Design review of a minibinder against a Sphingobium baderi sigma factor domain

The target was a protein from Sphingobium baderi containing an RNA polymerase sigma factor 70 region 4 type 2 domain, and the sequence used may cover only part of it. Its site was mostly helical, with aromatic side chains lying between an acidic stretch and several arginines. None of the binders was made or tested, so every structure and binding effect here is a prediction.

Target sequence: MKSPVMSLPEDEDWDALFDLPHLTQRAYYLHRRNRLTVEQAAQRLGITREQADSYIRIAHRHVVAPYVN

Starting binder, 92 residues: SPELAARHLAMSLEVAEVLFPQSDRLHDLIAKVRSGELTREEALAKAEAVLEESKAAVRRIMAENPEVSSEELLEEQLRELRRMYEKAKRKL

Here is the predicted structure of the unmutated complex.
């Protein structure tokens, strides 16, 4: 089974979020840094769970790109 | 402890409420330089003020929550604020 390529240095790439749209940036930060569930992040931002999930996947891909070939 | 975990989460969310506006304000400054509303020099001075305000806010939040903060966590958060500022500065 293929492992997700989801490893991220905990404290080094948060500035990578700067280039992302507002809600994408915030959803990812709330989920990964603040450890909110996708649903909790969605509720805090006033968006749907599906939107938050989509934004988090986009942000994660962006942030981990330097570590995936 | 559930109580400490809840306090840590609450504090970390307060810190996020500093980081998110820092990002917004820095993006606004970049846009104003690109539109010609501000010179690069003017925007840089304002960006430095944003960084210093954000650092002060994070220090206050952590000082108000000593049971769930540490010098290491504070240094980490200040580094995040600075890295974001440096990234914005390179775009000015």
């Amino acid at each position: 089974m293929k492992s997700p390529v989801m490893s991220l240095p905990e404290d080094e790439d948060w500035d990578a979020l700067f280039d992302l749209p507002h809600l994408t940036q915030r959803a990812y930060y709330l989920h990964r840094r603040n450890r909110l569930t996708v649903e909790q992040a969605a509720q805090r931002l006033g968006i749907t769970r599906e939107q938050a999930d989509s934004y988090i996947r986009i942000a994660h891909r962006h942030v981990v790109a330097p570590y995936v070939n | 402890s559930p109580e400490l975990a809840a306090r840590h989460l609450a504090m970390s969310l307060e810190v996020a409420e500093v980081l998110f506006p820092q990002s917004d304000r820095l993006h606004d400054l970049i846009a104003k330089v690109r539109s010609g509303e501000l010179t690069r020099e003017e925007a840089l001075a304002k960006a430095e003020a944003v960084l210093e305000e954000s650092k002060a806010a994070v220090r206050r939040i952590m000082a108000e929550n000593p049971e769930v903060s540490s010098e290491e966590l504070l240094e980490e958060q200040l580094r995040e604020l600075r890295r974001m500022y440096e990234k914005a500065k390179r775009k000015l």

The binder met the target with helices 1 and 3. Each trial made two substitutions in the parent, meaning the best design up to that point. Substitutions always refer to the binder, and target residues are identified as such.

Trial 1 made Ala16→Phe and Arg79→Lys, and the complex was predicted to be far weaker than the parent's. Ala16, in helix 1, had packed against target Tyr29, while Arg79, in helix 3, had no steady contact. The variant had no reliable pose. A phenyl ring may not fit where a methyl group had sufficed.

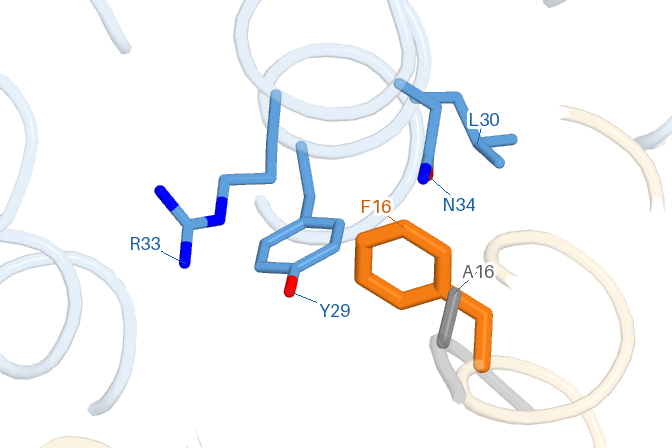
Ala16→Phe laid onto the parent's pose near target Tyr29, Leu30, Arg33 and Asn34, with the old side chain gray, the new one orange and target residues blue. The close-ups each come from a single predicted structure, whose polar contacts are dashed; the discussion ignores those that don't recur across predictions.

Trial 2 changed Ser23→Thr and His27→Lys in helix 1, with a strongly destabilizing effect on predicted binding. Ser23 had hydrogen-bonded to target Gln25, whereas threonine packed on target Phe18. Lysine kept the histidine's packing and backbone hydrogen bond with Phe18 and also reached target Leu20, His22 and Gln25. However, the pose shifted, separating binder Leu19 from target Tyr29 and binder Glu80 from target Trp14. The local gains apparently did not repay those losses.

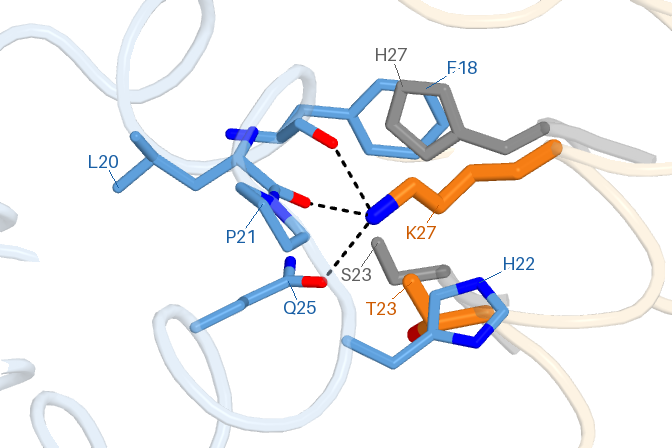
Ser23→Thr and His27→Lys near target Phe18, Leu20, His22 and Gln25, with the parent laid onto the new pose.

In trial 3, the binder with Asp24→Tyr and Gln77→Asp was expected to bind far less avidly than the parent. Asp24 had formed a salt bridge with target Arg26 and a hydrogen bond with target His22, while Gln77 only grazed target Tyr29 and Arg33. No dependable pose emerged. Replacing a short, charge-paired carboxylate with a neutral ring was the likelier cause.

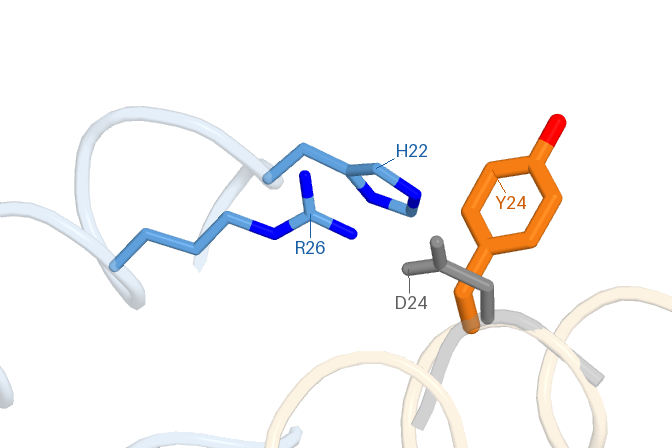
Asp24→Tyr laid onto the parent's pose beside target His22 and Arg26.

Trial 4's variant, Phe20→Trp with Met84→Trp, was predicted to hold the target far less tightly. Phe20 had nestled against target Arg26, Tyr29 and Leu30, and Met84 against target Phe18. The variant could not be placed with confidence, suggesting that at least one of these already filled spaces was too small for an indole.

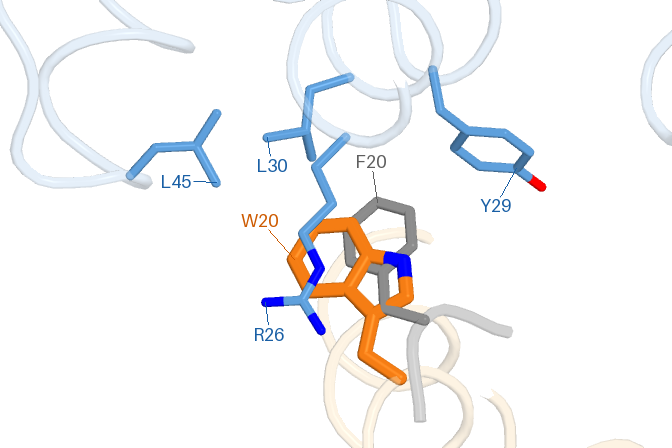
Phe20→Trp laid onto the parent's pose among target Arg26, Tyr29, Leu30 and Leu45.

Trial 5 introduced Glu76→Ser and Gln77→Tyr in helix 3, and the computed verdict was stabilizing for binding. Serine exchanged the glutamate's salt bridge to target Arg33 for hydrogen bonds to that arginine and the backbone of target Glu10. Tyrosine packed on Arg33, which glutamine had only brushed, although binder Glu80 lost its hydrogen bond to target Trp14. Aromatic rings pair well with arginine, and serine may also have eased repulsion from the target's acidic stretch. Both substitutions were carried forward.

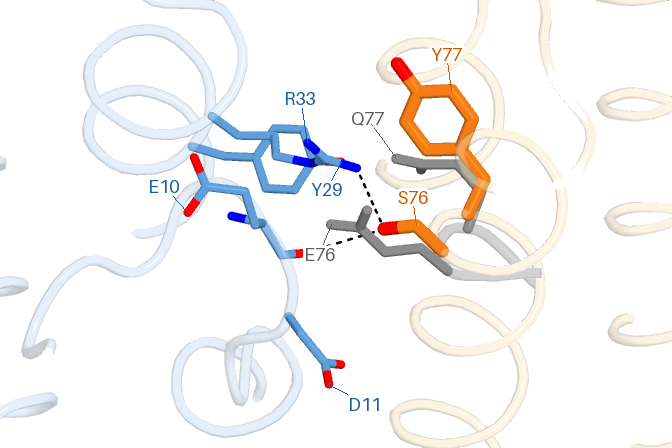
Glu76→Ser and Gln77→Tyr with target Glu10, Asp11, Tyr29 and Arg33.

With Phe20→Tyr and Ser76→Thr, the trial 6 binder was expected to bind much less avidly than this new parent. No reliable pose remained to preserve Phe20's packing or Ser76's hydrogen bonds. Although both changes looked conservative, one put a hydroxyl into a snug contact and the other put a branched side chain in a helix. Either could have been costly.

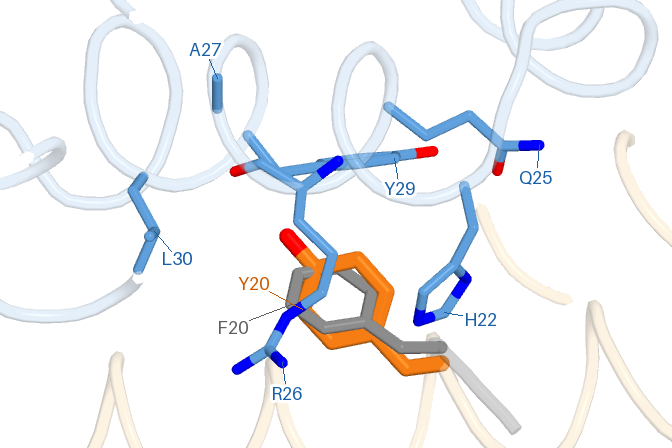
Phe20→Tyr near target Gln25, Arg26, Tyr29 and Leu30.

Trial 7 combined Leu73→Tyr and Glu80→Lys, and the complex was predicted to be about as tight as the parent's. Leu73 had hardly touched target Arg33, and tyrosine found no steady partner. Lysine still packed on target Trp14, but gave up the glutamate's hydrogen bond to target Tyr29 and replaced its Arg33 salt bridge with a like-charge approach. Some other contacts also lapsed. New packing of binder Leu19, Phe20 and Met84 on Trp14 may have compensated. The parent was retained.

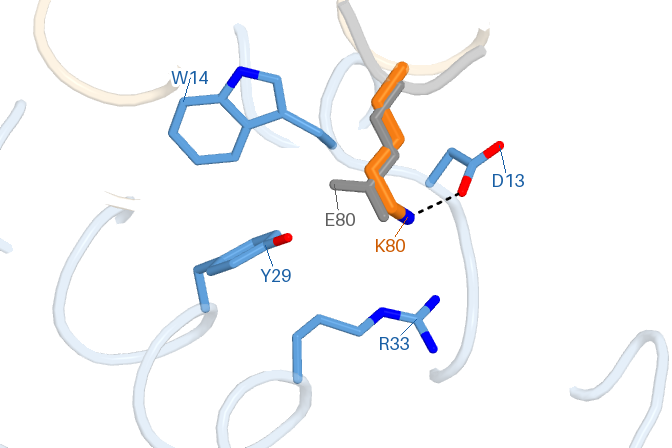
Glu80→Lys with target Asp13, Trp14, Tyr29 and Arg33.

Trial 8 made Leu13→His and Ser23→Leu, a pair computed to be strongly destabilizing. Leu13 had packed against target Asn34, Leu36 and Arg44, and Ser23 had hydrogen-bonded to target Gln25. The variant's placement was uncertain. Putting a polar ring at a packing position and a greasy side chain at a hydrogen-bonding one plausibly mismatched both.

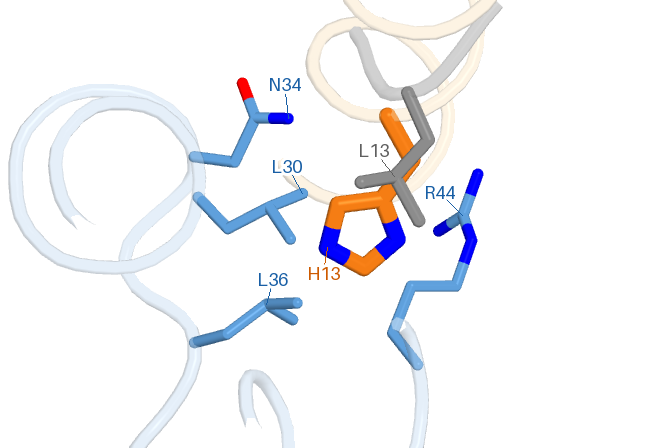
Leu13→His near target Leu30, Asn34, Leu36 and Arg44.

In trial 9, the binder with His8→Phe in helix 1 and Glu48→Arg in helix 2 was expected to bind more avidly than the parent. Neither position touched the target steadily, before or after. Elsewhere, binder Leu19 and Glu80 gained contacts with target Trp14, and Glu80 packed on target Asp11, while binder Leu13 lost target Leu36 and binder Arg83 lost target Asp15. The contacts offered no direct explanation, though an effect on the binder's own fold was possible. Both substitutions were carried forward.

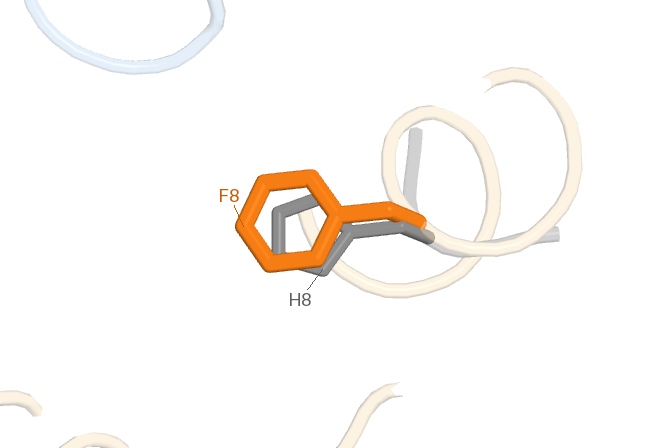
His8→Phe, with no target residue close enough to be drawn.

Trial 10's variant, Glu80→Ala with Arg83→Phe, was predicted to bind far less tightly than the updated parent. Glu80 had hydrogen-bonded to target Trp14 and Tyr29 and paired with target Arg33, whereas alanine only packed on Trp14. Phenylalanine merely rested against target Asp11, with which Arg83 had formed a salt bridge. Binder Lys87 gained a bridge to target Asp15, apparently too little to offset the combined loss of polar contacts.

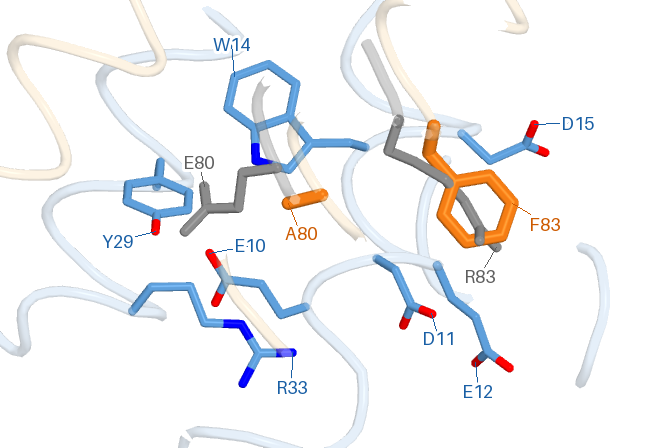
Glu80→Ala and Arg83→Phe with target Asp11, Trp14, Asp15, Tyr29 and Arg33.

Trial 11 changed Ser23→His and Arg83→Lys, and the predicted effect was destabilizing. Lysine preserved the salt bridge to target Asp11. Histidine gave up the serine's bond to target Gln25, instead packing on target Trp14, Phe18 and His22 and bonding to the Phe18 backbone. Meanwhile, binder Met84 lost Phe18, and binder Lys87 lost target Asp15 and Asp19. The larger residue may have gained its contacts at the expense of helix 3.

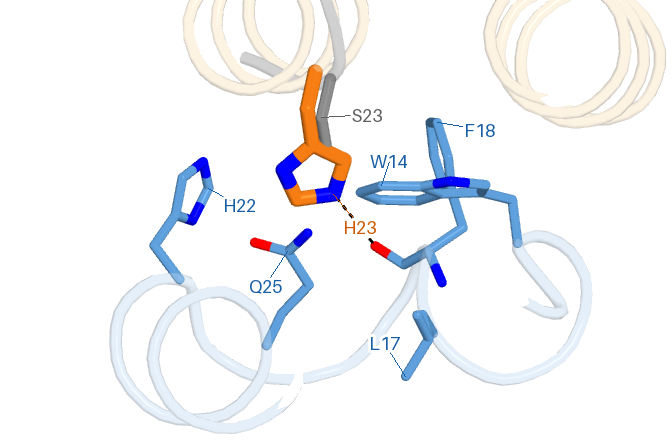
Ser23→His with target Trp14, Phe18, His22 and Gln25.

The trial 12 binder, with Ala16→Leu and Ser76→Phe, was expected to bind far less avidly. Ala16 had still sat against target Tyr29, while Ser76 by then only grazed target Arg33. No trustworthy pose was found. As in trial 1, crowding at position 16 was plausible, though the ring at 76 could have contributed.

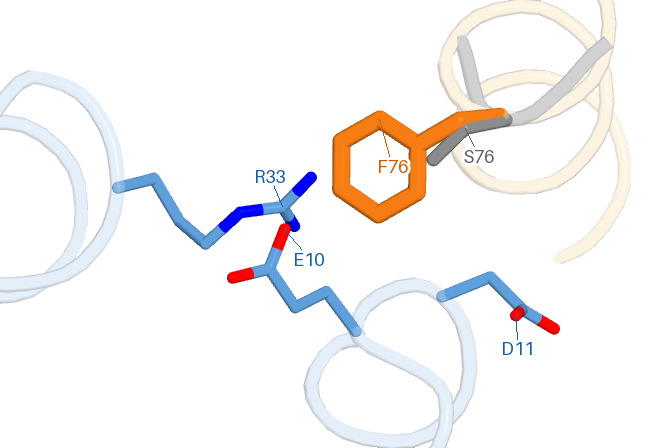
Ser76→Phe laid onto the parent's pose near target Glu10, Asp11 and Arg33.

Trial 13 paired Phe20→Tyr with Lys87→His, giving a complex predicted to be far weaker than the parent's. Tyrosine kept the packing on target Arg26 and Tyr29 but lost target Leu30. Histidine kept the packing on target Asp15 and Phe18 but reduced the salt bridge with target Asp19 to a hydrogen bond. Binder Glu17 also switched from target Arg44 to Arg26, which binder Asp24 lost. Together with trial 6, this suggested that a hydroxyl at position 20 was poorly accommodated.

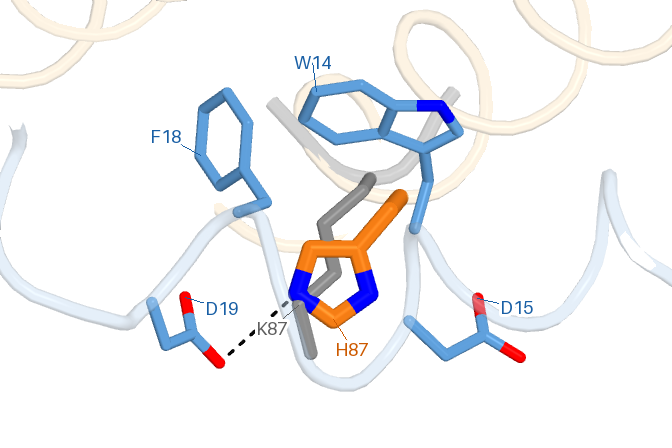
Lys87→His with target Trp14, Asp15, Phe18 and Asp19.

Trial 14 made His27→Lys and Ser76→Tyr, with a computed verdict of strongly destabilizing. His27 had both packed on target Phe18 and bonded to its backbone, while Ser76 had little contact. The variant had no dependable pose. Lysine at 27 had now accompanied two large losses, hinting that the compact imidazole fitted better, but bulk at 76 was also suspect.

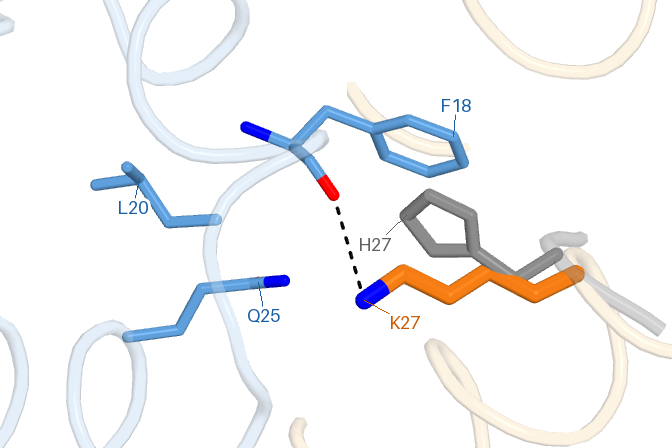
His27→Lys near target Phe18, Leu20 and Gln25.

In trial 15, the binder with Ala16→Phe and Ser23→Pro was expected to bind much less avidly. The parent's contacts from these positions to target Tyr29, Phe18 and Gln25 gave way to an uncertain pose. Besides the extra bulk at 16, proline removed a hydroxyl and could have distorted helix 1.

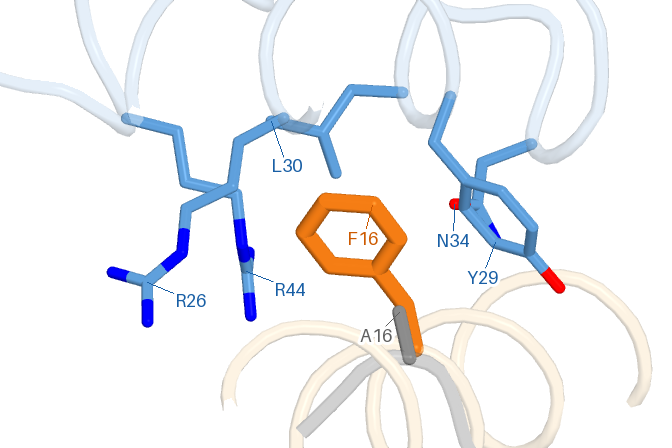
Ala16→Phe laid onto the parent's pose near target Arg26, Tyr29, Leu30 and Asn34.

Trial 16's variant, Leu13→Tyr with Asp24→Tyr, was predicted to bind far less tightly. Leu13 had packed on target Asn34 and Arg44, and Asp24 had paired with target Arg26. The variant could not be reliably positioned. As in trial 3, losing the acid was a plausible cause, perhaps compounded by crowding at 13.

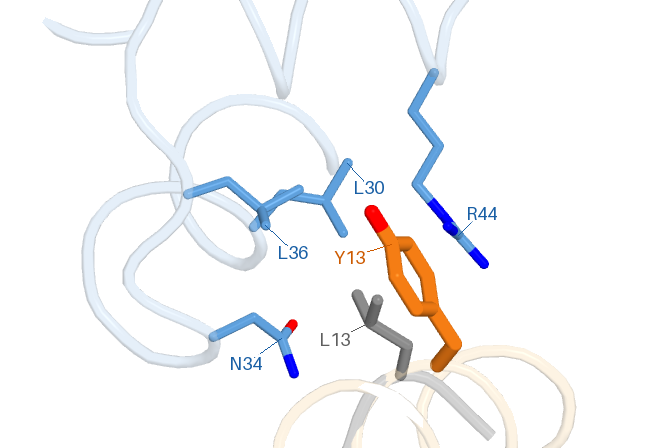
Leu13→Tyr laid onto the parent's pose near target Leu30, Asn34, Leu36 and Arg44.

Trial 17 introduced Lys87→Leu and Ala88→Asp in helix 3, and the pair was computed to be strongly destabilizing. Both original residues had packed on target Phe18, and Lys87 had also paired with target Asp19. No credible pose resulted. Removing a positive charge and adding a negative one probably suited neither the aromatic ring nor its acidic neighbors.

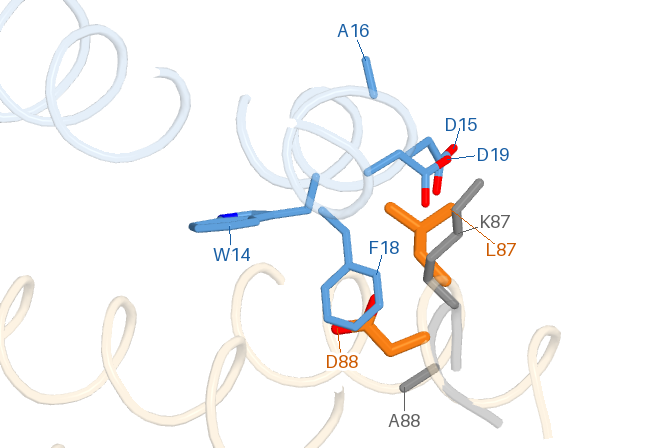
Lys87→Leu and Ala88→Asp laid onto the parent's pose near target Asp15, Phe18 and Asp19.

The trial 18 binder, with Leu13→Lys and Glu80→Lys, was expected to bind far less avidly than the parent. Leu13's packing on target Asn34 and Arg44 and Glu80's polar network were replaced by an uncertain pose. Each lysine would have faced a target arginine. Since Lys80 had been tolerated in trial 7, position 13 was the stronger suspect, although the parent and partner substitution differed.

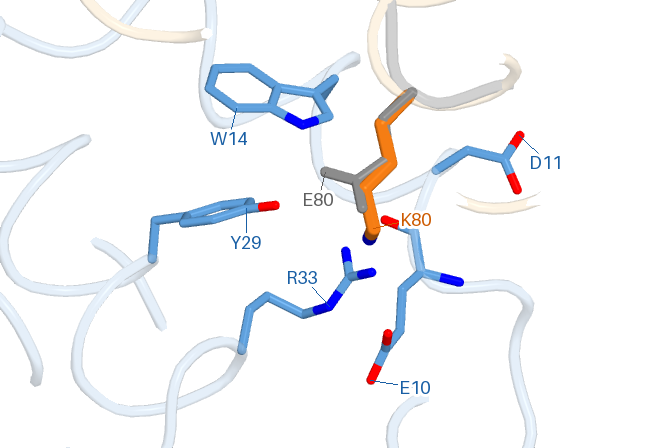
Glu80→Lys laid onto the parent's pose near target Asp11, Trp14, Tyr29 and Arg33.

The best design was that of trial 9, carrying His8→Phe, Glu48→Arg, Glu76→Ser and Gln77→Tyr. It was predicted to bind far better than the starting binder, with a confidently modelled interface.

Final binder: SPELAARFLAMSLEVAEVLFPQSDRLHDLIAKVRSGELTREEALAKARAVLEESKAAVRRIMAENPEVSSEELLESYLRELRRMYEKAKRKL

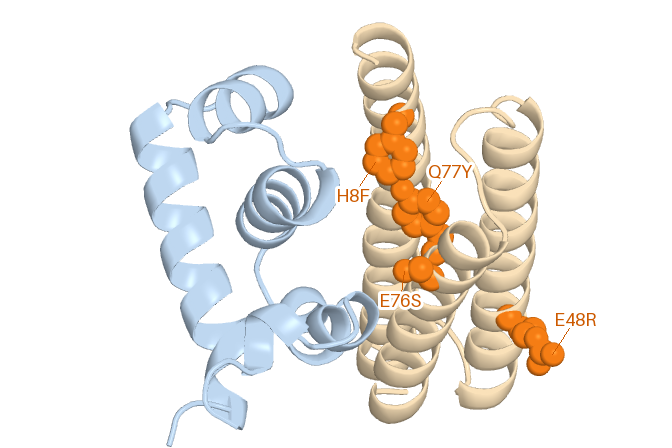
The final complex, with the target pale blue, the binder pale orange and side chains that differ from the start as orange spheres.

Because substitutions came in pairs, preferences at single positions remained inferences. The predictions favored close packing around the target's aromatic residues: a small Ala16 against Tyr29, Phe20 against Arg26, Tyr29 and Leu30, and Leu19 and Met84 against Trp14. Target Phe18 was enclosed by binder Leu26, His27, Ile30, Met84, Ala88 and the stems of Lys87 and Lys91. Binder Leu13 suited its packing role by target Asn34 and Arg44, and the small, polar Ser23 suited target Gln25.

Around this core, the predictions favored complementary charges. Binder Glu17, Asp24 and Glu80 paired with target Arg44, Arg26 and Arg33, respectively, though Glu80 was replaceable in one setting. Binder Arg79, Arg83, Lys87, Arg90 and Lys91 faced target Asp11, Asp15 and Asp19. Ser76 with Tyr77 and Phe8 with Arg48 were favored as pairs, although none held a steady target contact in the final model. The predictions argued against enlarging positions 16, 20, 23 or 76, placing polar or charged groups at 13, lysine at 27, and removing the charges at 24 or 87.